# Mutating a nanobody against a bacterial UPF0033 protein

The nanobody covered a surface made mostly of β-strands on its target, a bacterial UPF0033 domain-containing protein. Hydrophobic and charged side chains lay side by side there.

Target sequence: MSDIKTVDARGLSCPEPALRAKRAMRDLGSGRIEVIIDNGTARDNVERVARLGGWSVDARELEGEEVWLLLEKS

Starting nanobody: EVQLVESGGGLVQPGGSLRLSCAASGFDFSEFPMSWVRQAPGKGLEWVATIFLSGGITDYVDSVKGRFTISRDNAKKSLYLQMNSLRAEDTAVYYCAKEDLGGRRGDFDYRGQGTLVTVSS

Here is the predicted structure of the unmutated complex.
């Protein structure tokens, strides 16, 4: 069992990464969501949608231009 | 202190399967990505796979995709690697590694003593 919702949006073109993140935030309401994306546009869009929804964002850069994002809302 | 203990290695024929386990202690296991790395005879460390916090996000080196599966059990503080369709080139000492949260590739400084996998006919 995990309290973390997961969104793997690698290989997806705009706007799909942000739409999936938005859906996860709506479904969960509050808590933690981890998101993995593979380009800067997807990162920017997910961060914008998260901020608009009241979620904080932490990021970790990985190999291959990938970024893991942790979205949190208490 | 961080402790990682690998087990499950052995001798297997090409095409066979093995399941590696790693018992973790000394840190908050669920807060960190975890990786498997391996070292073939006479070579440097090679990253094999990484699994992120919930276990729902994984990444693999191309040579093992479709054959290896990384998994974790946060309640048991355990990391696993299911290796199927093994090949001679998979022969190596396999190490469980704790990744840092520093936003960079891990240098794998936090790893166990390893478990030997030998694939030979």
């Amino acid at each position: 069992m995990s309290d973390i919702k997961t969104v793997d949006a690698r290989g997806l073109s705009c706007p799909e990464p942000a739409l999936r993140a938005k859906r996860a935030m709506r479904d969960l309401g509050s808590g933690r969501i981890e998101v993995i994306i593979d380009n800067g546009t997807a990162r920017d869009n997910v961060e914008r949608v998260a901020r608009l929804g009241g979620w904080s964002v932490d990021a970790r850069e990985l190999e291959g231009e990938e970024v893991w994002l942790l979205l949190e809302k208490s | 202190e961080v402790q990682l203990v690998e087990s499950g290695g052995g001798l297997v024929q090409p095409g066979g399967s093995l399941r590696l386990s790693c018992a973790a202690s000394g840190f908050d296991f669920s807060e960190f990505p975890m990786s498997w790395v391996r070292q073939a005879p006479g070579k440097g460390l090679e990253w094999v796979a990484t699994i992120f916090l919930s276990g729902g996000i994984t990444d693999y080196v191309d040579s093992v995709k479709g054959r290896f599966t990384i998994s974790r059990d946060n309640a048991k503080k355990s990391l696993y690697l299911q290796m199927n369709s093994l090949r001679a080139e998979d022969t190596a000492v396999y190490y469980c590694a704790k990744e840092d949260l520093g936003g960079r590739r891990g240098d794998f400084d936090y790893r166990g003593q390893g478990t030997l996998v030998t694939v030979s006919s």

The target's I4, I36, L62, W68 and L70 offered nonpolar surface, while T6, R32, E34, R60, E61 and E63 offered polar partners. All structures and changes in binding were predicted by computation, and none was checked by experiment.

Each mutant was made from the working design, the best one so far, and compared with it.

## 1. F52->W + L53->I

In the binder's CDR2, F52 rested on target L62 and W68. L53 touched target I4 and W68, and its backbone hydrogen-bonded to E34.

The pair was expected to weaken the complex and was dropped. The mutant could not be placed reliably on the target. A larger ring or an earlier side-chain branch may have fitted poorly around W68.

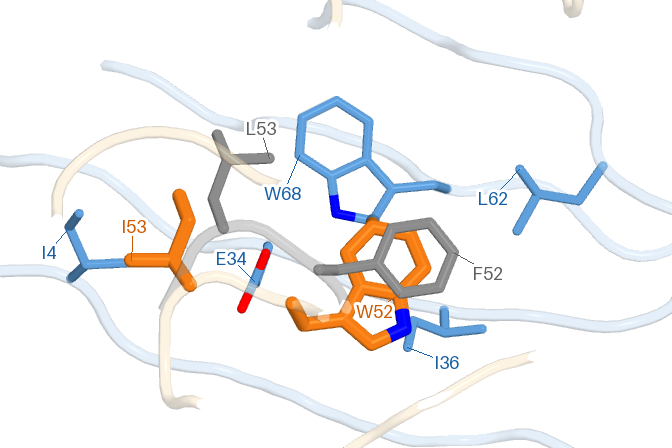
F52->W + L53->I, old side chains in gray and new in orange, with target I4, L62 and W68 in blue. Throughout, dashed lines are the polar contacts of just the one model drawn; the text counts only contacts that most of the models share.

## 2. I57->R + T58->Q

Binder I57 lay against target T6, E34, I36 and W68, whereas T58 had no lasting contact.

Predicted binding worsened, so the starting design stayed. No dependable arrangement emerged, but arginine plausibly suited this partly hydrophobic site less well than isoleucine, despite the nearby glutamate.

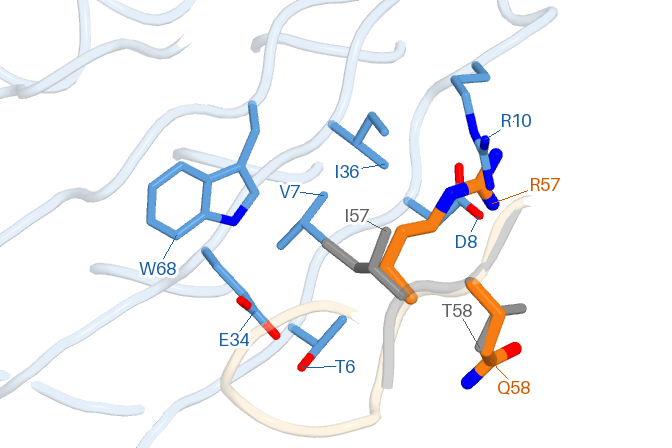
I57->R + T58->Q laid onto the earlier pose, with target T6, E34, I36 and W68.

## 3. S30->D + G56->L + R104->T + G106->P

Binder S30 and G106 had no stable partners. G56 grazed target E34, and R104 grazed target R60 and E61.

For predicted binding, the set was beneficial, and it became the working design. D30 formed a salt bridge and a backbone hydrogen bond with target R32, which lost its bridge to binder E31. L56 settled against target T6, T104 only brushed R60, and P106 found no partner. Binder W47 and D59 gained contacts with target E63. The new pairing, the added packing or a stiffer CDR3 could each have helped.

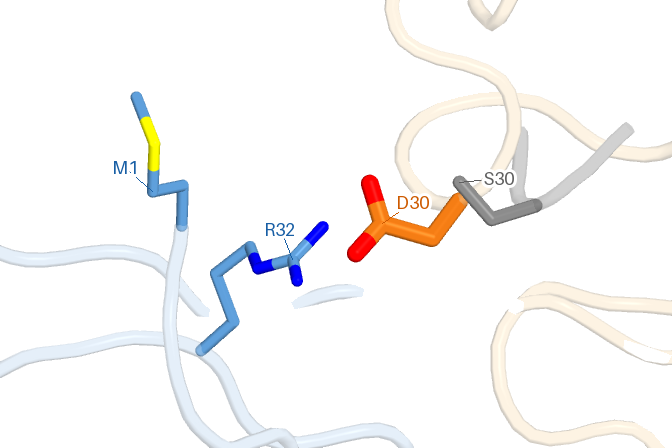
S30->D with target M1 and R32.

## 4. L53->E + T104->W

Binder L53 now sat among target I4, W68 and L70, while T104 lightly touched R60.

These mutations were expected to weaken the complex greatly and were discarded. The binding geometry was uncertain. Burying a carboxylate on hydrophobic surface near target E34 was a likely cost, although the bulky tryptophan may also have interfered.

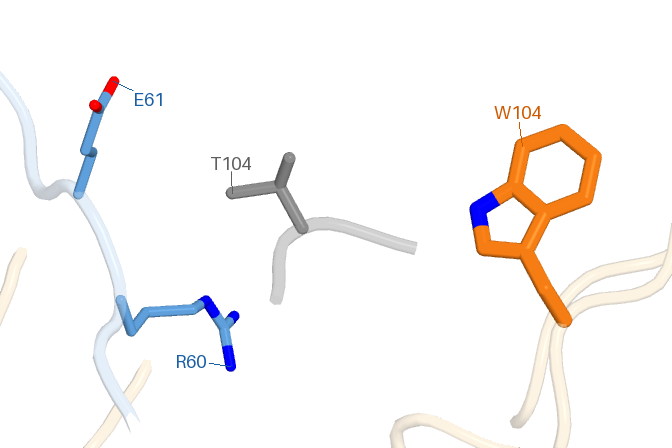
T104->W laid onto the earlier pose, with target R60 and E61.

## 5. F52->V + S54->Q + T58->L + D59->R

Binder F52 contacted target R60, L62 and W68, and S54 hydrogen-bonded to T6 and E34. T58 skimmed target L62. D59 leaned on target L62 and E63, bonding to the latter's backbone despite their like charges.

Modelled binding worsened sharply, and nothing was kept. No convincing complex formed. Losing the ring or the compact hydroxyl may have outweighed any relief of charge repulsion.

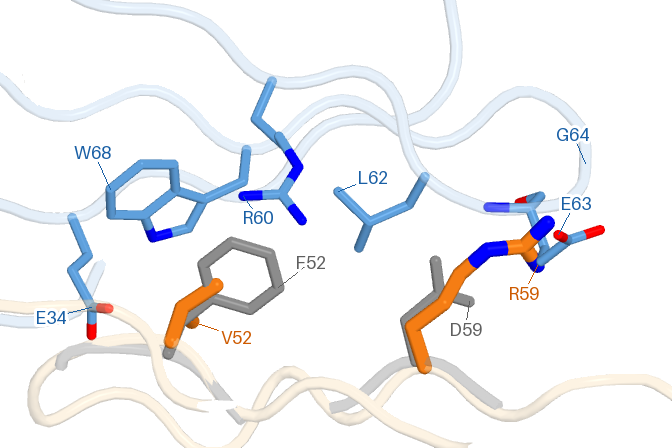
D59->R + F52->V laid onto the earlier pose, with target R60, L62, E63 and W68.

## 6. F52->N + L56->F

The binder's F52 ring spanned target R60, L62 and W68, and L56 covered T6.

For computed binding, the pair was strongly detrimental and was set aside. The new contacts could not be trusted. Small, polar asparagine probably could not replace the aromatic packing, though F56 may have contributed.

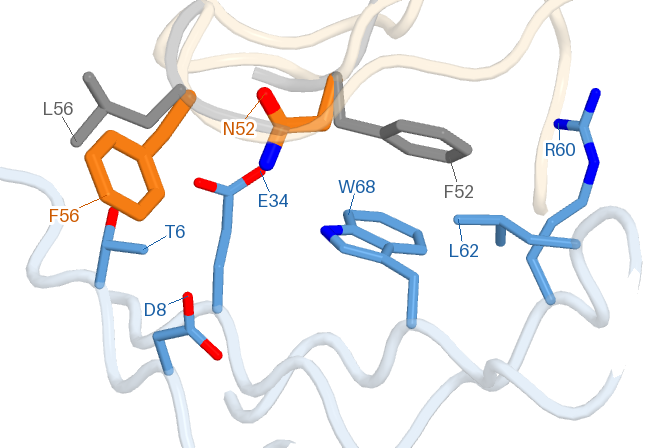
F52->N + L56->F laid onto the earlier pose, with target T6, R60, L62 and W68.

## 7. S54->T + D59->N + G103->T + T104->P

Binder S54 bonded to target T6 and E34, and D59 to the backbone of E63. G103 grazed target A59 and R60, and T104 grazed R60.

The set was expected to leave the complex about unchanged and was not adopted. T54 kept the hydrogen bonds and added packing against target I4 and E34, while P104 rested on R60. However, N59 lost the bond to target E63, and binder L53 lost contact with L70. Gains and losses may have cancelled, with threonine preserving the useful hydroxyl.

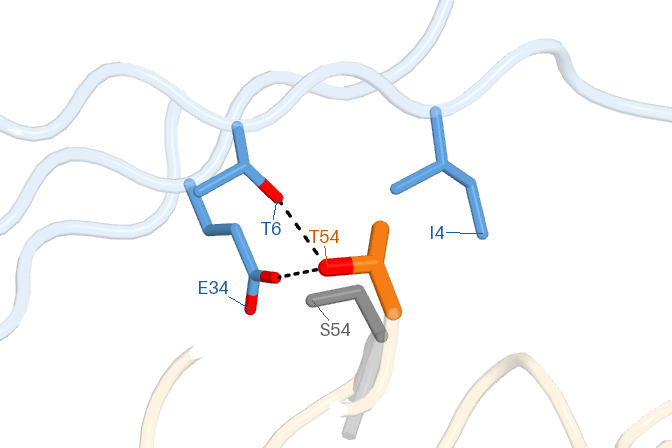
S54->T with target I4, T6 and E34.

## 8. F52->Y + E99->R

Both binder residues met target R60: E99 through a salt bridge, and F52 through packing that extended to L62 and W68.

The predicted verdict was worse binding, and the working design stood. The mutant's placement was unclear. Charge reversal probably turned attraction to R60 into repulsion, so tyrosine could not be judged separately.

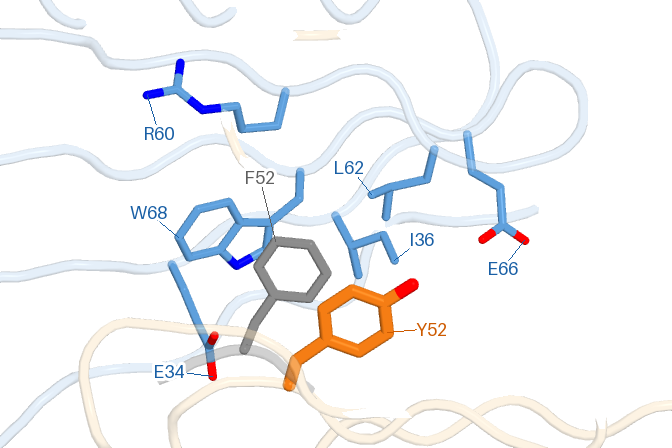
F52->Y with target R60, L62 and W68.

## 9. I57->H + T58->W

Binder I57 occupied the site formed by target T6, E34, I36 and W68, and T58 just reached L62.

For predicted binding, the pair was highly detrimental and was rejected. Without a reliable structure, a polar ring replacing isoleucine and crowding by tryptophan both remained possible causes.

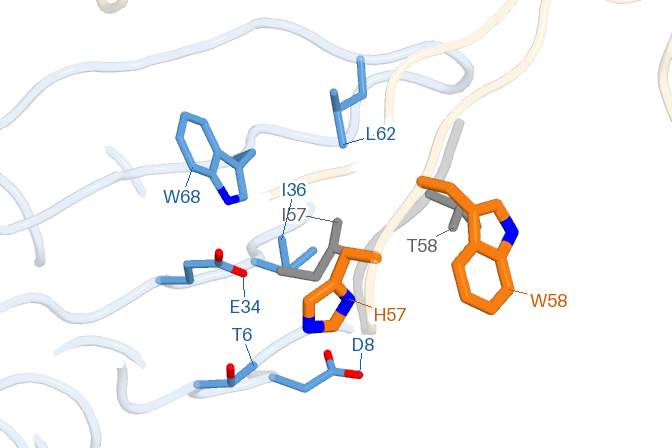
I57->H + T58->W with target T6, E34, I36, L62 and W68.

## 10. F52->R + S54->D

Binder F52 lay beside target R60, L62 and W68, while S54 bonded to T6 and E34.

The mutations were expected to weaken the complex severely and were not retained. No clear binding mode appeared. Each plausibly brought like charges together, R52 near target R60 and D54 near target E34.

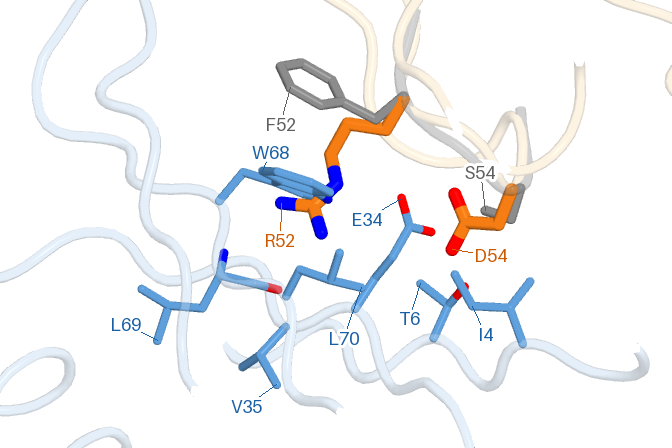
F52->R + S54->D laid onto the earlier pose, with target T6, E34 and W68.

## 11. P33->Y + S54->R + L101->F + G103->W

Binder P33 and G103 made glancing contact with target R60, and G103 with A59 too. S54 held target T6 and E34, and L101 touched L70.

Computed binding worsened greatly, and the set was abandoned. The complex was poorly defined. Every replacement was larger, suggesting crowding on top of the lost serine hydroxyl.

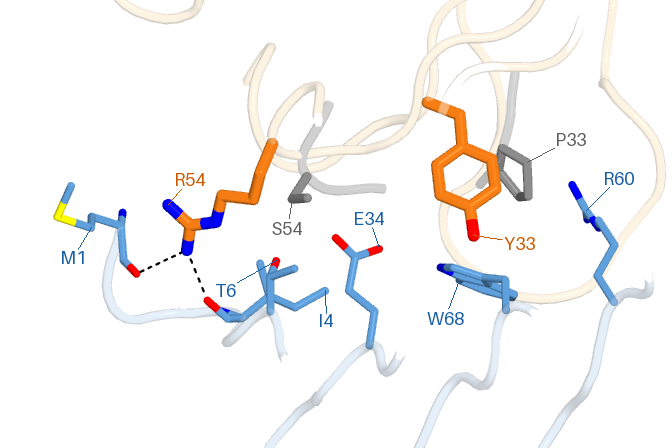
S54->R + P33->Y with target T6, E34, R60 and W68.

## 12. P33->Q + I57->V

Binder P33 brushed target R60, and I57 nestled against T6, E34, I36 and W68.

For modelled binding, the pair was very detrimental and was dropped. No trustworthy contacts were available. Valine, one carbon smaller, may have left a gap, or removing proline may have loosened CDR1.

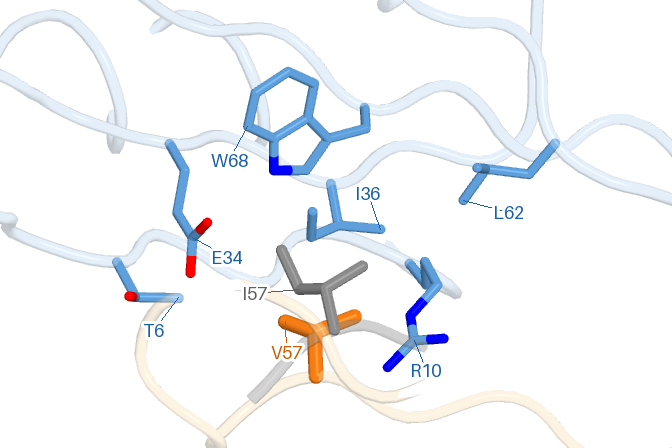
I57->V with target T6, E34, I36 and W68.

## 13. D100->K + D107->S

In the binder's CDR3, D100 scarcely reached target R60, and D107 had no regular partner.

The pair was expected to strengthen the complex and entered the working design. Neither new residue held a contact. Elsewhere, binder T50 gained a hydrogen bond to target R60, L101 reached W68, and T104 paired backbone to backbone with E61. The benefit therefore seemed indirect, perhaps through loop shape or less negative charge near the target's glutamates.

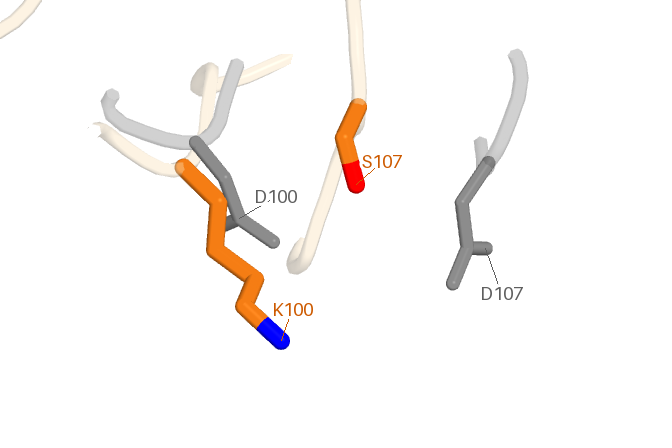
D100->K + D107->S, with no target residue near enough to draw.

## 14. D28->T + G103->T

Binder D28 made no persistent contact, and G103 skimmed target A59 and R60.

Predicted binding improved, and both mutations were carried forward. T28 remained unengaged, and T103 skimmed the same residues, so the contacts did not explain the gain.

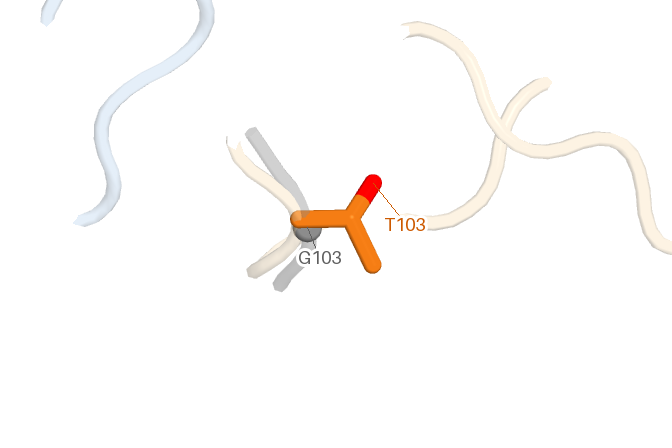
G103->T, with no target residue near enough to draw.

## 15. D30->Q + E31->L + L53->F + T58->I

Binder D30 was salt-bridged to target R32, which E31 only grazed. L53 touched target I4, W68 and L70 and bonded through its backbone to E34. T58 brushed target L62.

For predicted binding, the set was strongly detrimental and was discarded. Q30 lost the salt bridge, although L31 took over the backbone bond to R32 and met target I4. F53 kept its hydrophobic neighbours but lost the E34 bond, and I58 had no partner. Binder P33 and L101 both came away from target W68. Added hydrophobic bulk apparently could not repay these losses.

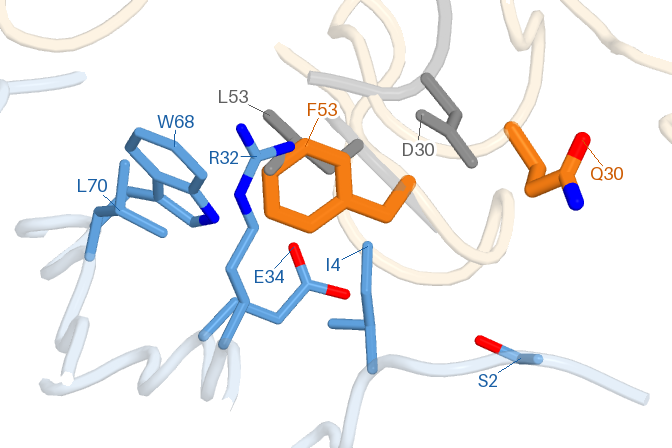
L53->F + D30->Q with target I4, R32, E34, W68 and L70.

## 16. T28->D + L56->G + T104->R + P106->G

These mutations restored starting residues. Binder T28 had no partner, L56 lay on target T6, T104 paired with the backbone of E61, and P106 by now rested on R60.

The reversions were expected to weaken the complex greatly and were not kept. D28 and G56 held no contacts, G106 only grazed R60, and R104 traded the backbone bond for a salt bridge with E61. Binder T50 lost target R60, and L101 lost L70. The new salt bridge seemed worth less than the packing and hydrogen bonds given up.

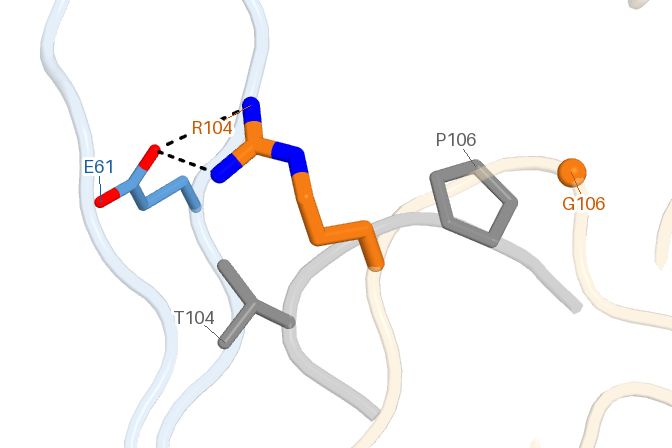
T104->R + P106->G with target E61, the old binder laid onto the new pose.

## What the predictions favored

The best design was mutant 14, which also carried the mutations of mutants 3 and 13. Its predicted binding was far better than the starting nanobody's, with moderate confidence in the modelled interface.

Final sequence: EVQLVESGGGLVQPGGSLRLSCAASGFTFDEFPMSWVRQAPGKGLEWVATIFLSGLITDYVDSVKGRFTISRDNAKKSLYLQMNSLRAEDTAVYYCAKEKLGTTRPSFDYRGQGTLVTVSS

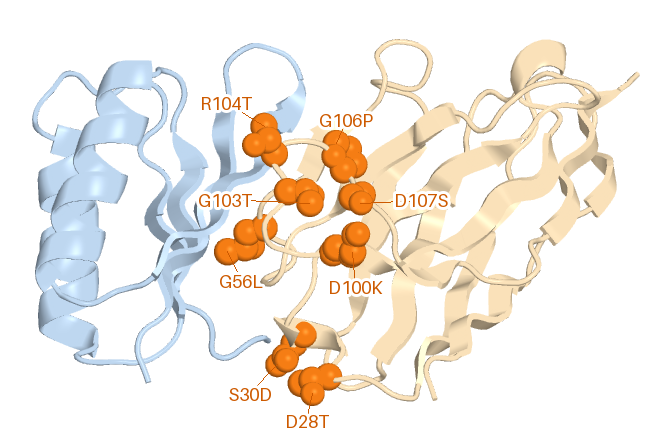
The final complex, target pale blue and binder pale orange, with side chains that differ from the start as orange spheres.

Because mutations always came in groups, preferences at single positions remained inferences. The predictions favored a hydrophobic CDR2 core of F52, L53 and I57 around target W68, flanked by P33 and L101, with L56 on target T6. Binder position 54 suited a small hydroxyl side chain, serine or threonine, facing target T6 and E34.

Around that core, they favored acidic binder residues at 30 and 99, opposite target R32 and R60. Binder T50 and P106 also engaged R60, T104 paired with target E61, and W47 and D59 met target E63. Both later gains accompanied the removal of aspartates that made little or no contact.

The predictions argued against adding charge to the core, resizing its hydrophobic side chains, reversing the charge facing target R60, or giving up backbone hydrogen bonds for bulk or a new salt bridge.